# Editing a nanobody against a MarR family regulator

The target is a DNA-binding MarR family transcriptional regulator from Actinomycetes.

Target sequence: MNPAGDSATRGEESPPPYAAGAQLGWALAVVKRVFYDQVADSVRDLPGGPRGYLMLAALSLGRRPSQLALANQLGLDRTVVTYLLDELEAAGLVERRPDPSDRRARQVLITDAGSVALTEYSNRVGEDERRLLAPLTAAEAAAFSSMITRVARAAQNGPDAGGICPATDC

Starting nanobody, numbered sequentially along the chain: QVQLVESGGGLVQAGGSLRLSCAASRSITIFNVVGWYRQAPGKQRELVADILSNGVTNYADSVKGRFTIARDNAKNTAYLQMNSLKPEDTAVYYCNARIGFLGEFELWGQGTQVTVSS

Modelled complex:
């Protein structure tokens, strides 16, 4: 359906078919919230749930951060990170080792079991995405995925995008 | 440590072909998106192509119809097939991936040089 045809002329600078930003904003908020809730459910048996998943993902990059660096990277309080690492380590998914270049610090790393778990949870998250897009035909889901990715890329590379890296090392 | 290692770059004559590989040291299925960027001397790094975990692809206008991106999950590798190469395709090509359920983390390879001679 062409969105332009039914919204014609509200009597002002009636532009392209997309006249009300509140409808796009509402849809984005709903979709993001539902996806996050589905992911949270899919990873609920992991210590820390979504936070545990993000911690495993960050550690899979292999940088072996200190607990402080990891807390900063994830935007979490250091006490929360310490508690979460204790639970993940008890589950055998992470470990902490002395830093060979700084004996007063410990490196955090993902274990082989942690990597296997991350892969399994990532597969569940892929299923959540498919479920989210289930109201669309396959062709529509592909088009939607392509268009929203293109919009996201442009937003990250726009005039103010140079510092947008909330979960990475920038 | 998850690493991205590019290979397949080199010197090729205009009109020729190259296939770049980006091998991941762990399962590529953990990546929300894998892609190729390139940077020519004096220019900003630009997206060439990417492929989502669901197989959807995107291409820069300058390479559409000439380049094809694919992923092979069994080999934990993404490929960029580059056909009908032009001198303006000369650049360092970087593999890039995002991980996390919101793509919170970004990983870059070290890059591979592609040089297309006239």
């Amino acid at each position: 359906m062409n969105p332009a045809g039914d919204s014609a002329t509200r009597g002002e600078e009636s532009p392209p078919p997309y006249a009300a930003g509140a409808q796009l904003g509402w849809a984005l908020a709903v979709v993001k919230r539902v996806f996050y809730d589905q992911v949270a459910d899919s990873v609920r048996d992991l210590p820390g749930g979504p936070r545990g998943y993000l911690m495993l993902a960050a550690l899979s990059l292999g940088r072996r951060p200190s607990q402080l660096a990891l807390a900063n990277q994830l935007g979490l309080d250091r006490t929360v990170v310490t508690y979460l690492l204790d639970e993940l380590e008890a589950a055998g998914l992470v470990e902490r080792r002395p830093d060979p270049s700084d004996r007063r610090a410990r490196q955090v790393l993902i274990t082989d079991a942690g990597s296997v778990a991350l892969t399994e949870y990532s597969n569940r998250v892929g299923e959540d995405e498919r479920r989210l897009l289930a109201p669309l035909t396959a062709a529509e889901a592909a088009a939607f995925s392509s268009m929203i990715t293109r919009v996201a890329r442009a937003a990250q590379n726009g005039p103010d995008a140079g510092g947008i890296c909330p979960a990475t090392d920038c | 440590q998850v690493q991205l290692v590019e290979s397949g770059g080199g010197l090729v004559q205009a009109g020729g072909s190259l296939r770049l590989s980006c091998a991941a040291s762990r399962s590529i299925t953990i990546f929300n998106v894998v892609g190729w960027y390139r940077q020519a001397p004096g220019k900003q790094r630009e997206l060439v192509a990417d492929i989502l975990s669901n197989g959807v692809t995107n291409y820069a206008d300058s390479v559409k119809g000439r380049f094809t991106i694919a992923r092979d999950n069994a080999k934990n590798t993404a490929y960029l097939q580059m056909n009908s190469l032009k001198p303006e395709d000369t650049a360092v090509y970087y593999c890039n991936a995002r991980i996390g359920f919101l793509g919170e983390f970004e990983l870059w390879g070290q890059g591979t040089q592609v040089t297309v001679s006239s």

All structures and binding effects here are a model's predictions, presumably reasonable but never measured.

## CDR3 and CDR1

Candidate 1 makes G103L in CDR3, and predicted affinity falls sharply. Gly103 has no stable contact with the target, and with leucine the model cannot place the binder reliably. The contacts do not explain why.

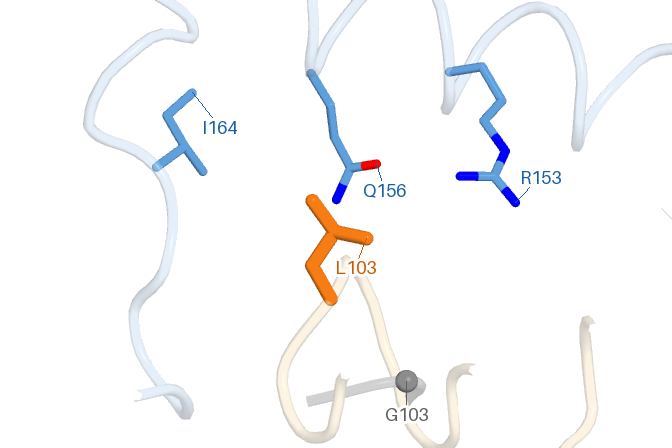
G103L, overlaid on the earlier pose near target Arg153, Gln156 and Ile164, with the old side chain gray, the new one orange and target residues blue. Each close-up shows one of several predicted models, with close polar atoms joined by dashes; the discussion ignores those that don't recur across predictions.

Candidate 2, I30L in CDR1, scores level with the starting design, which remains the running best. Ile30 lies against target Leu118, Thr119 and Ser122 on one helix. Leucine keeps only Leu118, suggesting that this greasy contact may be enough.

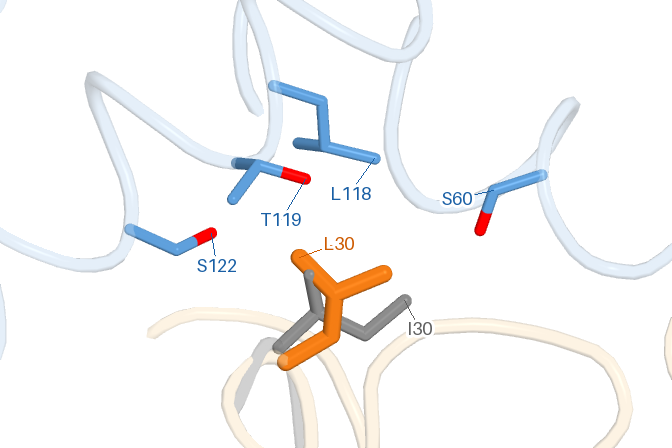
I30L beside target Leu118, Thr119 and Ser122.

Candidate 3 pairs F101Y with L102R in CDR3, and predicted affinity rises. Tyrosine keeps the ring against target Tyr36, Val39, Pro50 and Tyr53, giving up Leu54 and Val125. Where Leu102 only grazes target Phe35, arginine rests on target Tyr36 and forms a salt bridge with Asp169. Its length and charge may help, though neither edit is tested alone. Both enter the running best.

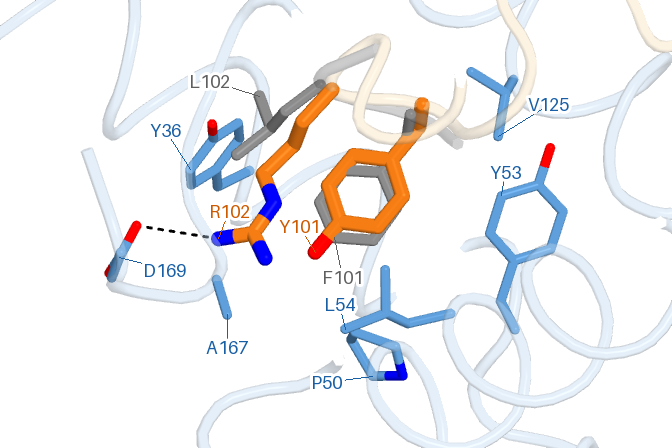
F101Y and L102R with target Tyr36, Pro50, Tyr53 and Asp169.

## CDR2 and the flanking loops

Candidate 4 combines L52V in CDR2 with R98K in CDR3 and scores far below the running best. Valine lacks leucine's contact with target Ser145, and binder Asn54 loses its hydrogen bond to that serine. Lysine, like arginine, leaves a positive charge near target Arg153, so any repulsion probably remains.

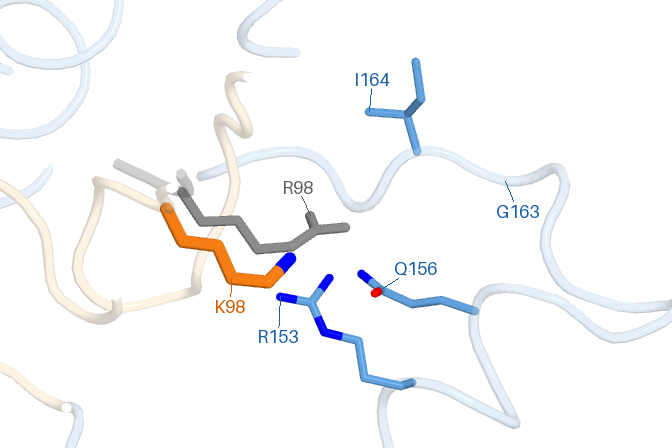
R98K near target Arg153 and Gln156.

With L52I and V56I in CDR2 and Y101M in CDR3, candidate 5 is much less likely to bind, by the model. The binder shifts: residue 52 trades target Ser145 for Glu129, and residue 56 leaves the target's Ala142 helix. Flexible methionine keeps most of the ring's partners but misses target Tyr36. Binder Asp50 also loses its salt bridge to target Arg153. No single edit can be blamed.

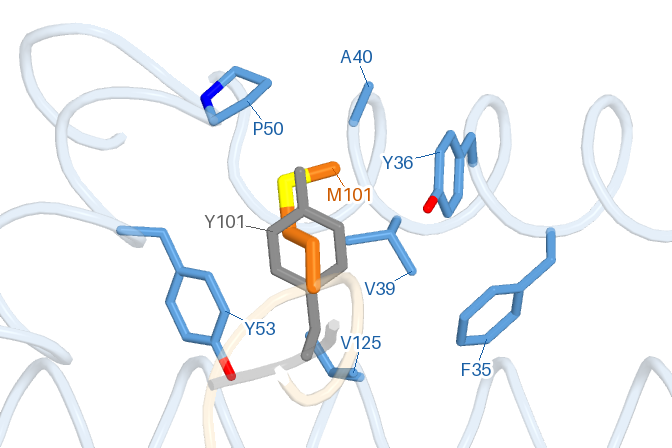
Y101M among target Tyr36, Val39, Pro50 and Tyr53.

Candidate 6 carries I30Y in CDR1 and R102M in CDR3, and it underperforms badly in silico. No dependable pose emerges. Methionine cannot reproduce arginine's salt bridge to target Asp169, and tyrosine may be too bulky beside target Leu118, but both explanations are conjecture.

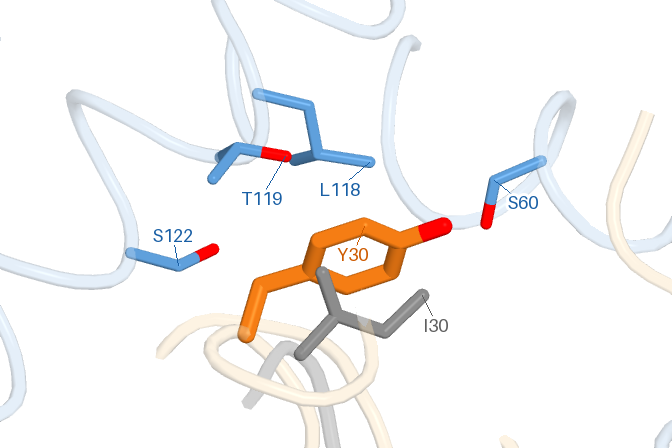
I30Y near target Leu118, Thr119 and Ser122.

Candidate 7 makes T29Q in CDR1, T57I in CDR2 and G103K in CDR3, and predicted affinity falls steeply. Glutamine preserves threonine's hydrogen bond to target Asn123 and adds contact with Thr119. Ile57 loses a faint touch on target Ser146, while Lys103 merely brushes target Gln156 and Asn157. The pose moves, separating binder Tyr37 and Leu47 from target Arg153 and binder Tyr101 from target Tyr36, which may outweigh the local gains.

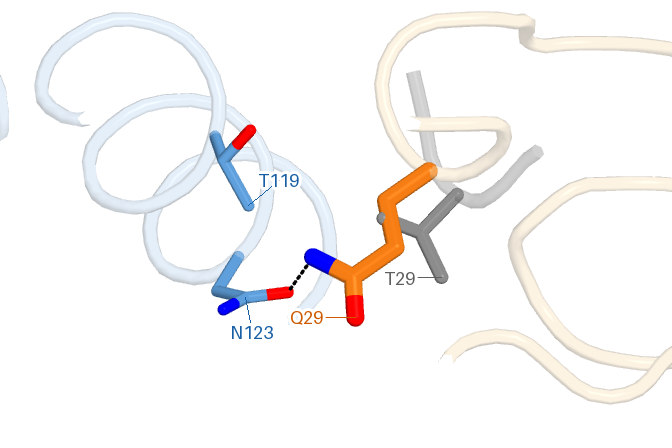
T29Q beside target Thr119 and Asn123.

Candidate 8, L52A in CDR2, scores below the running best. Alanine does not reach target Ser145, the pose shifts, and binder Asn54 again loses its hydrogen bond there. Valine and isoleucine also miss that serine, so leucine's length and shape probably help seat CDR2.

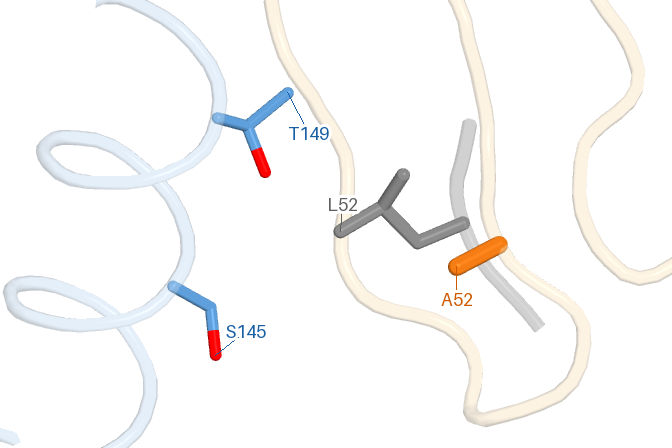
L52A opposite target Ser145 and Thr149.

For candidate 9, with R98V and F105V in CDR3, predicted affinity holds about steady, and neither edit is kept. Val98 removes the positive charge near target Arg153. Val105 only skims target Leu54 and Gln73, where phenylalanine covers both along with Ala57, Ala58, Leu61 and Leu74. Relieved repulsion may offset lost packing, although the pose also changes.

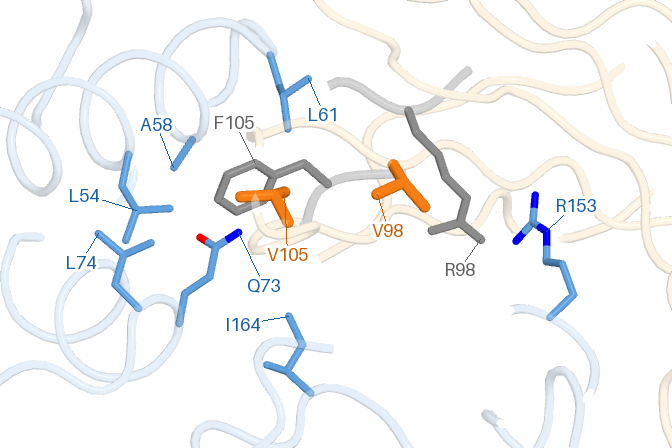
R98V and F105V with target Arg153, Leu54, Gln73 and Leu74.

Candidate 10, V56G in CDR2, outperforms the running best in silico and replaces it. Valine lies against target Ala142, Ser145 and Ser146, while glycine hardly meets that helix. Its neighbours gain hydrogen bonds, however: binder Asn54 to the backbone of target Ala141, and binder Thr57 and Asn58 to target Ser146. Removing the side chain plausibly lets the loop settle closer.

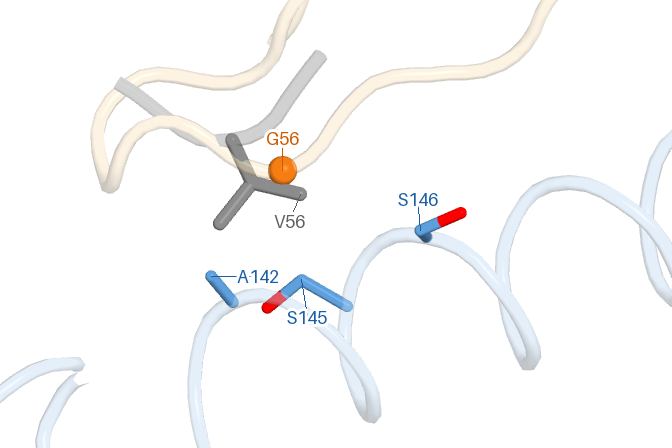
V56G facing target Ala142, Ser145 and Ser146.

## The hydrophobic patch and its surroundings

Candidate 11 joins V33I in CDR1 to Y101F in CDR3 and is less likely to bind, by the model. Residue 33 exchanges a glancing contact with target Arg153 for one with Arg130. Phenylalanine keeps target Tyr36, Val39 and Tyr53 and adds Phe35, Pro50 and Leu54. Yet the binder moves, and its Val2 loses a backbone hydrogen bond to target Ser60, so broader local packing may come at a cost elsewhere.

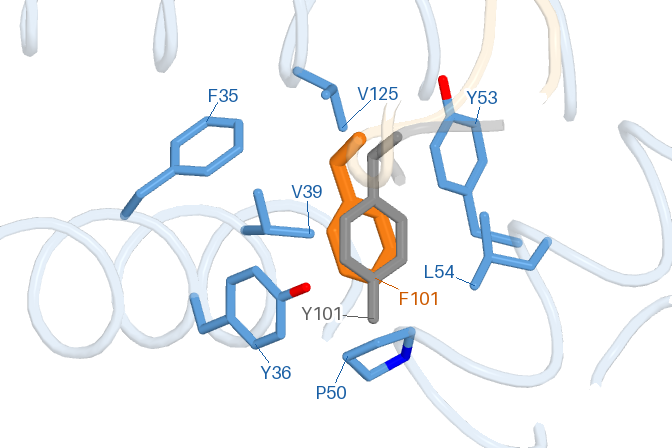
Y101F among target Phe35, Tyr36, Val39 and Tyr53.

Candidate 12 takes V33I and Y101F together with G103L, and it scores on a par with the running best, which stays. Ile33 lightly touches target Thr149 and Arg153, Phe101 adds target Phe35, and Leu103 reaches target Leu74, which glycine does not. Since only G103L distinguishes this from candidate 11, leucine appears helpful here, unlike in the starting design.

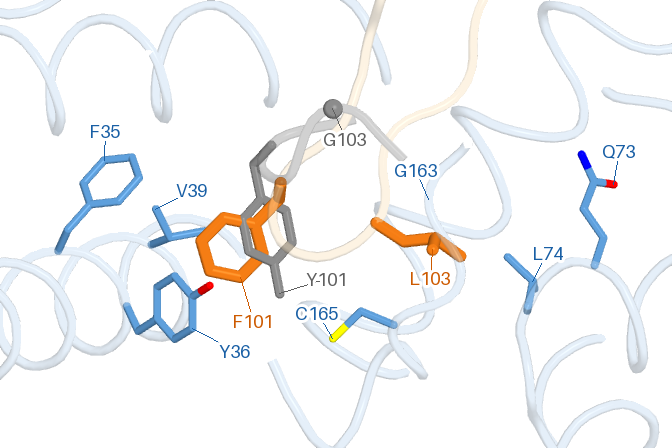
Y101F and G103L with target Phe35, Tyr36 and Leu74.

Candidate 13 introduces R26F in CDR1 and E106G in CDR3, and predicted affinity falls heavily. Arg26 rests on target Ser115, and Glu106 has no lasting target contact. After the edits the model finds no convincing placement. Glycine could loosen CDR3, but the contacts leave the cause open.

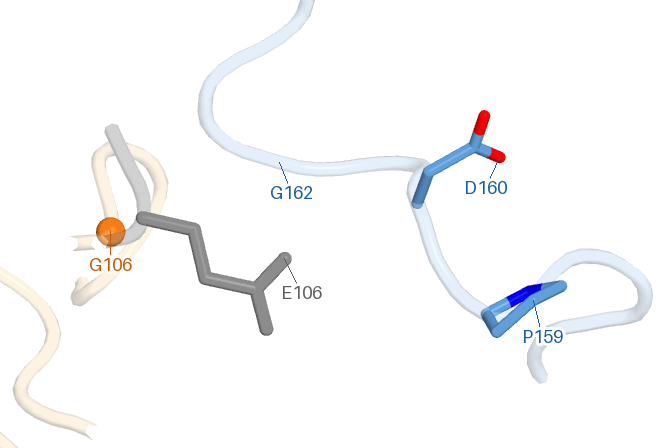
E106G, overlaid on the earlier pose near target Pro159, Asp160 and Gly162.

Candidate 14, with Y101F, G103L and E104R in CDR3, scores far below the running best. Phe101 again spreads across the patch around target Tyr36, but in a shifted pose Leu103 finds no steady partner. Arg104 gives up glutamate's contact with target Leu54 and only grazes Ala167. The charge reversal may disturb the loop, though it is not tested alone.

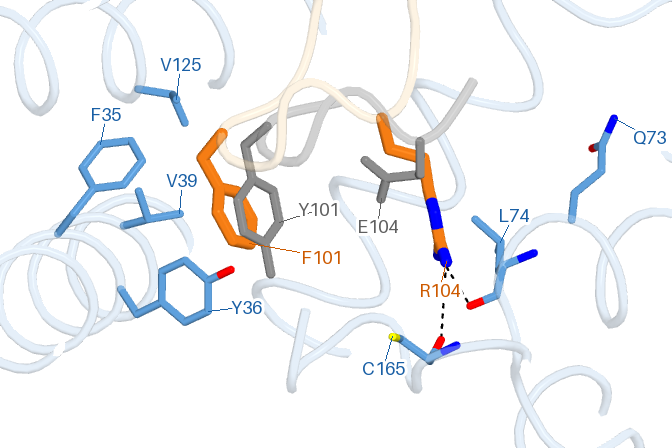
Y101F and E104R with target Phe35, Tyr36, Gln73 and Leu74.

Candidate 15 has I30Y in CDR1 and N58D in CDR2, and it underperforms in silico. Tyrosine keeps target Leu118 and Ser122, loses Thr119 and hydrogen-bonds to Ser60, while binder Val2 loses its own bond to that serine. Asp58 forms a salt bridge with target Arg150 but drops asparagine's hydrogen bonds to Ser146. Unlike an amide, a carboxylate cannot donate to a backbone carbonyl, which may contribute.

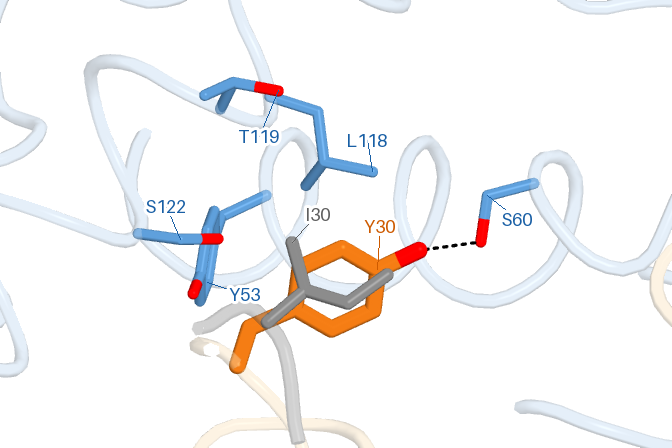
I30Y beside target Ser60, Leu118 and Ser122.

Candidate 16 combines V33I in CDR1 with R98Q and G103L in CDR3, and predicted affinity rises. Ile33 sits lightly against target Thr149 and Arg153, and neutral Gln98 removes the like-charge pairing with Arg153. Leu103 now nestles between target Leu54 and Leu74 and the loop residues Pro166 and Ala167. Added burial and less repulsion could both matter. All three edits join the running best.

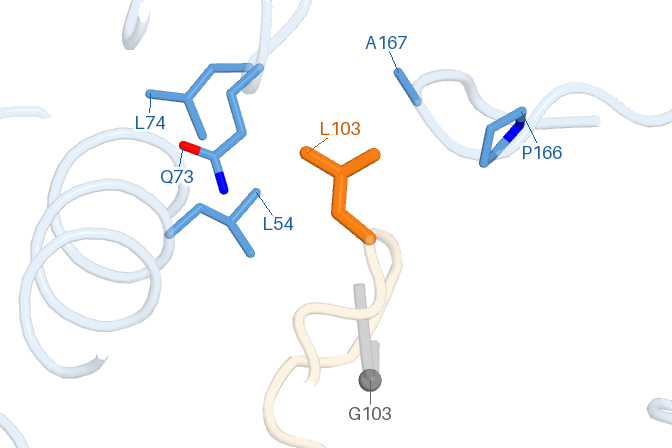
G103L with target Leu54, Leu74, Pro166 and Ala167, the old binder overlaid on the new pose.

Candidate 17 makes T29S in CDR1 and Y101F in CDR3 and is less likely to bind, by the model. Serine, like threonine, only brushes target Thr119 and Asn123. Phenylalanine gains target Pro50 but loses Phe35 and Tyr36, and binder Leu103 parts from target Leu74. The larger contact changes lie in CDR3, though T29S may share responsibility.

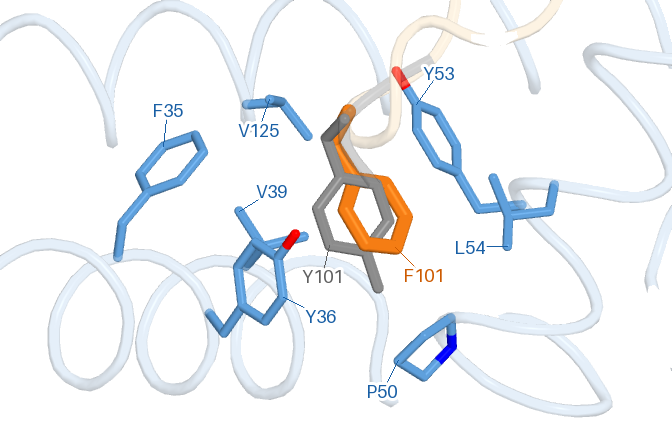
Y101F among target Phe35, Tyr36, Pro50 and Tyr53.

## What the target wants

The best design overall is candidate 16, carrying V33I, V56G, R98Q, F101Y, L102R and G103L. It scores far above the start, with a confidently predicted interface.

Its sequence: QVQLVESGGGLVQAGGSLRLSCAASRSITIFNIVGWYRQAPGKQRELVADILSNGGTNYADSVKGRFTIARDNAKNTAYLQMNSLKPEDTAVYYCNAQIGYRLEFELWGQGTQVTVSS

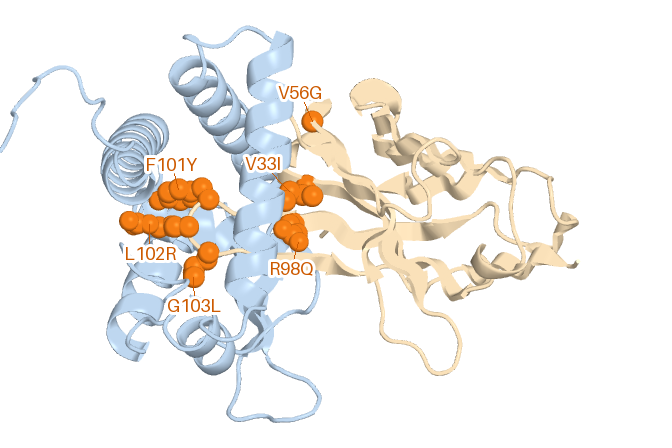
The final complex, with the target pale blue, the binder pale orange and side chains that differ from the start as orange spheres.

The predictions favor a largely hydrophobic CDR3. Binder Tyr101 covers the patch around target Tyr36 and Tyr53, while Ile99, Leu103 and Phe105 cover target Leu54, Ala57, Leu61 and Leu74. No combination replacing Tyr101 improves on the running best. Arg102 lies along target Tyr36 and Leu54, although its earlier salt bridge does not persist. Leu103 depends on context, helping in one setting and failing in another.

Along the target's Ser145 helix, the model favors binder Leu52, glycine at 56, and hydrogen-bonding amides at 54 and 58. Near target Arg153, the best design keeps acidic Asp50 and a neutral side chain at 98. In CDR1, isoleucine or leucine at 30 suits target Leu118.

The predictions argue against shortening residue 52 and, less firmly because other edits accompany them, against tyrosine at 30, aspartate at 58 and arginine at 104. Extra local contacts tend not to pay when the binder loses its hold elsewhere.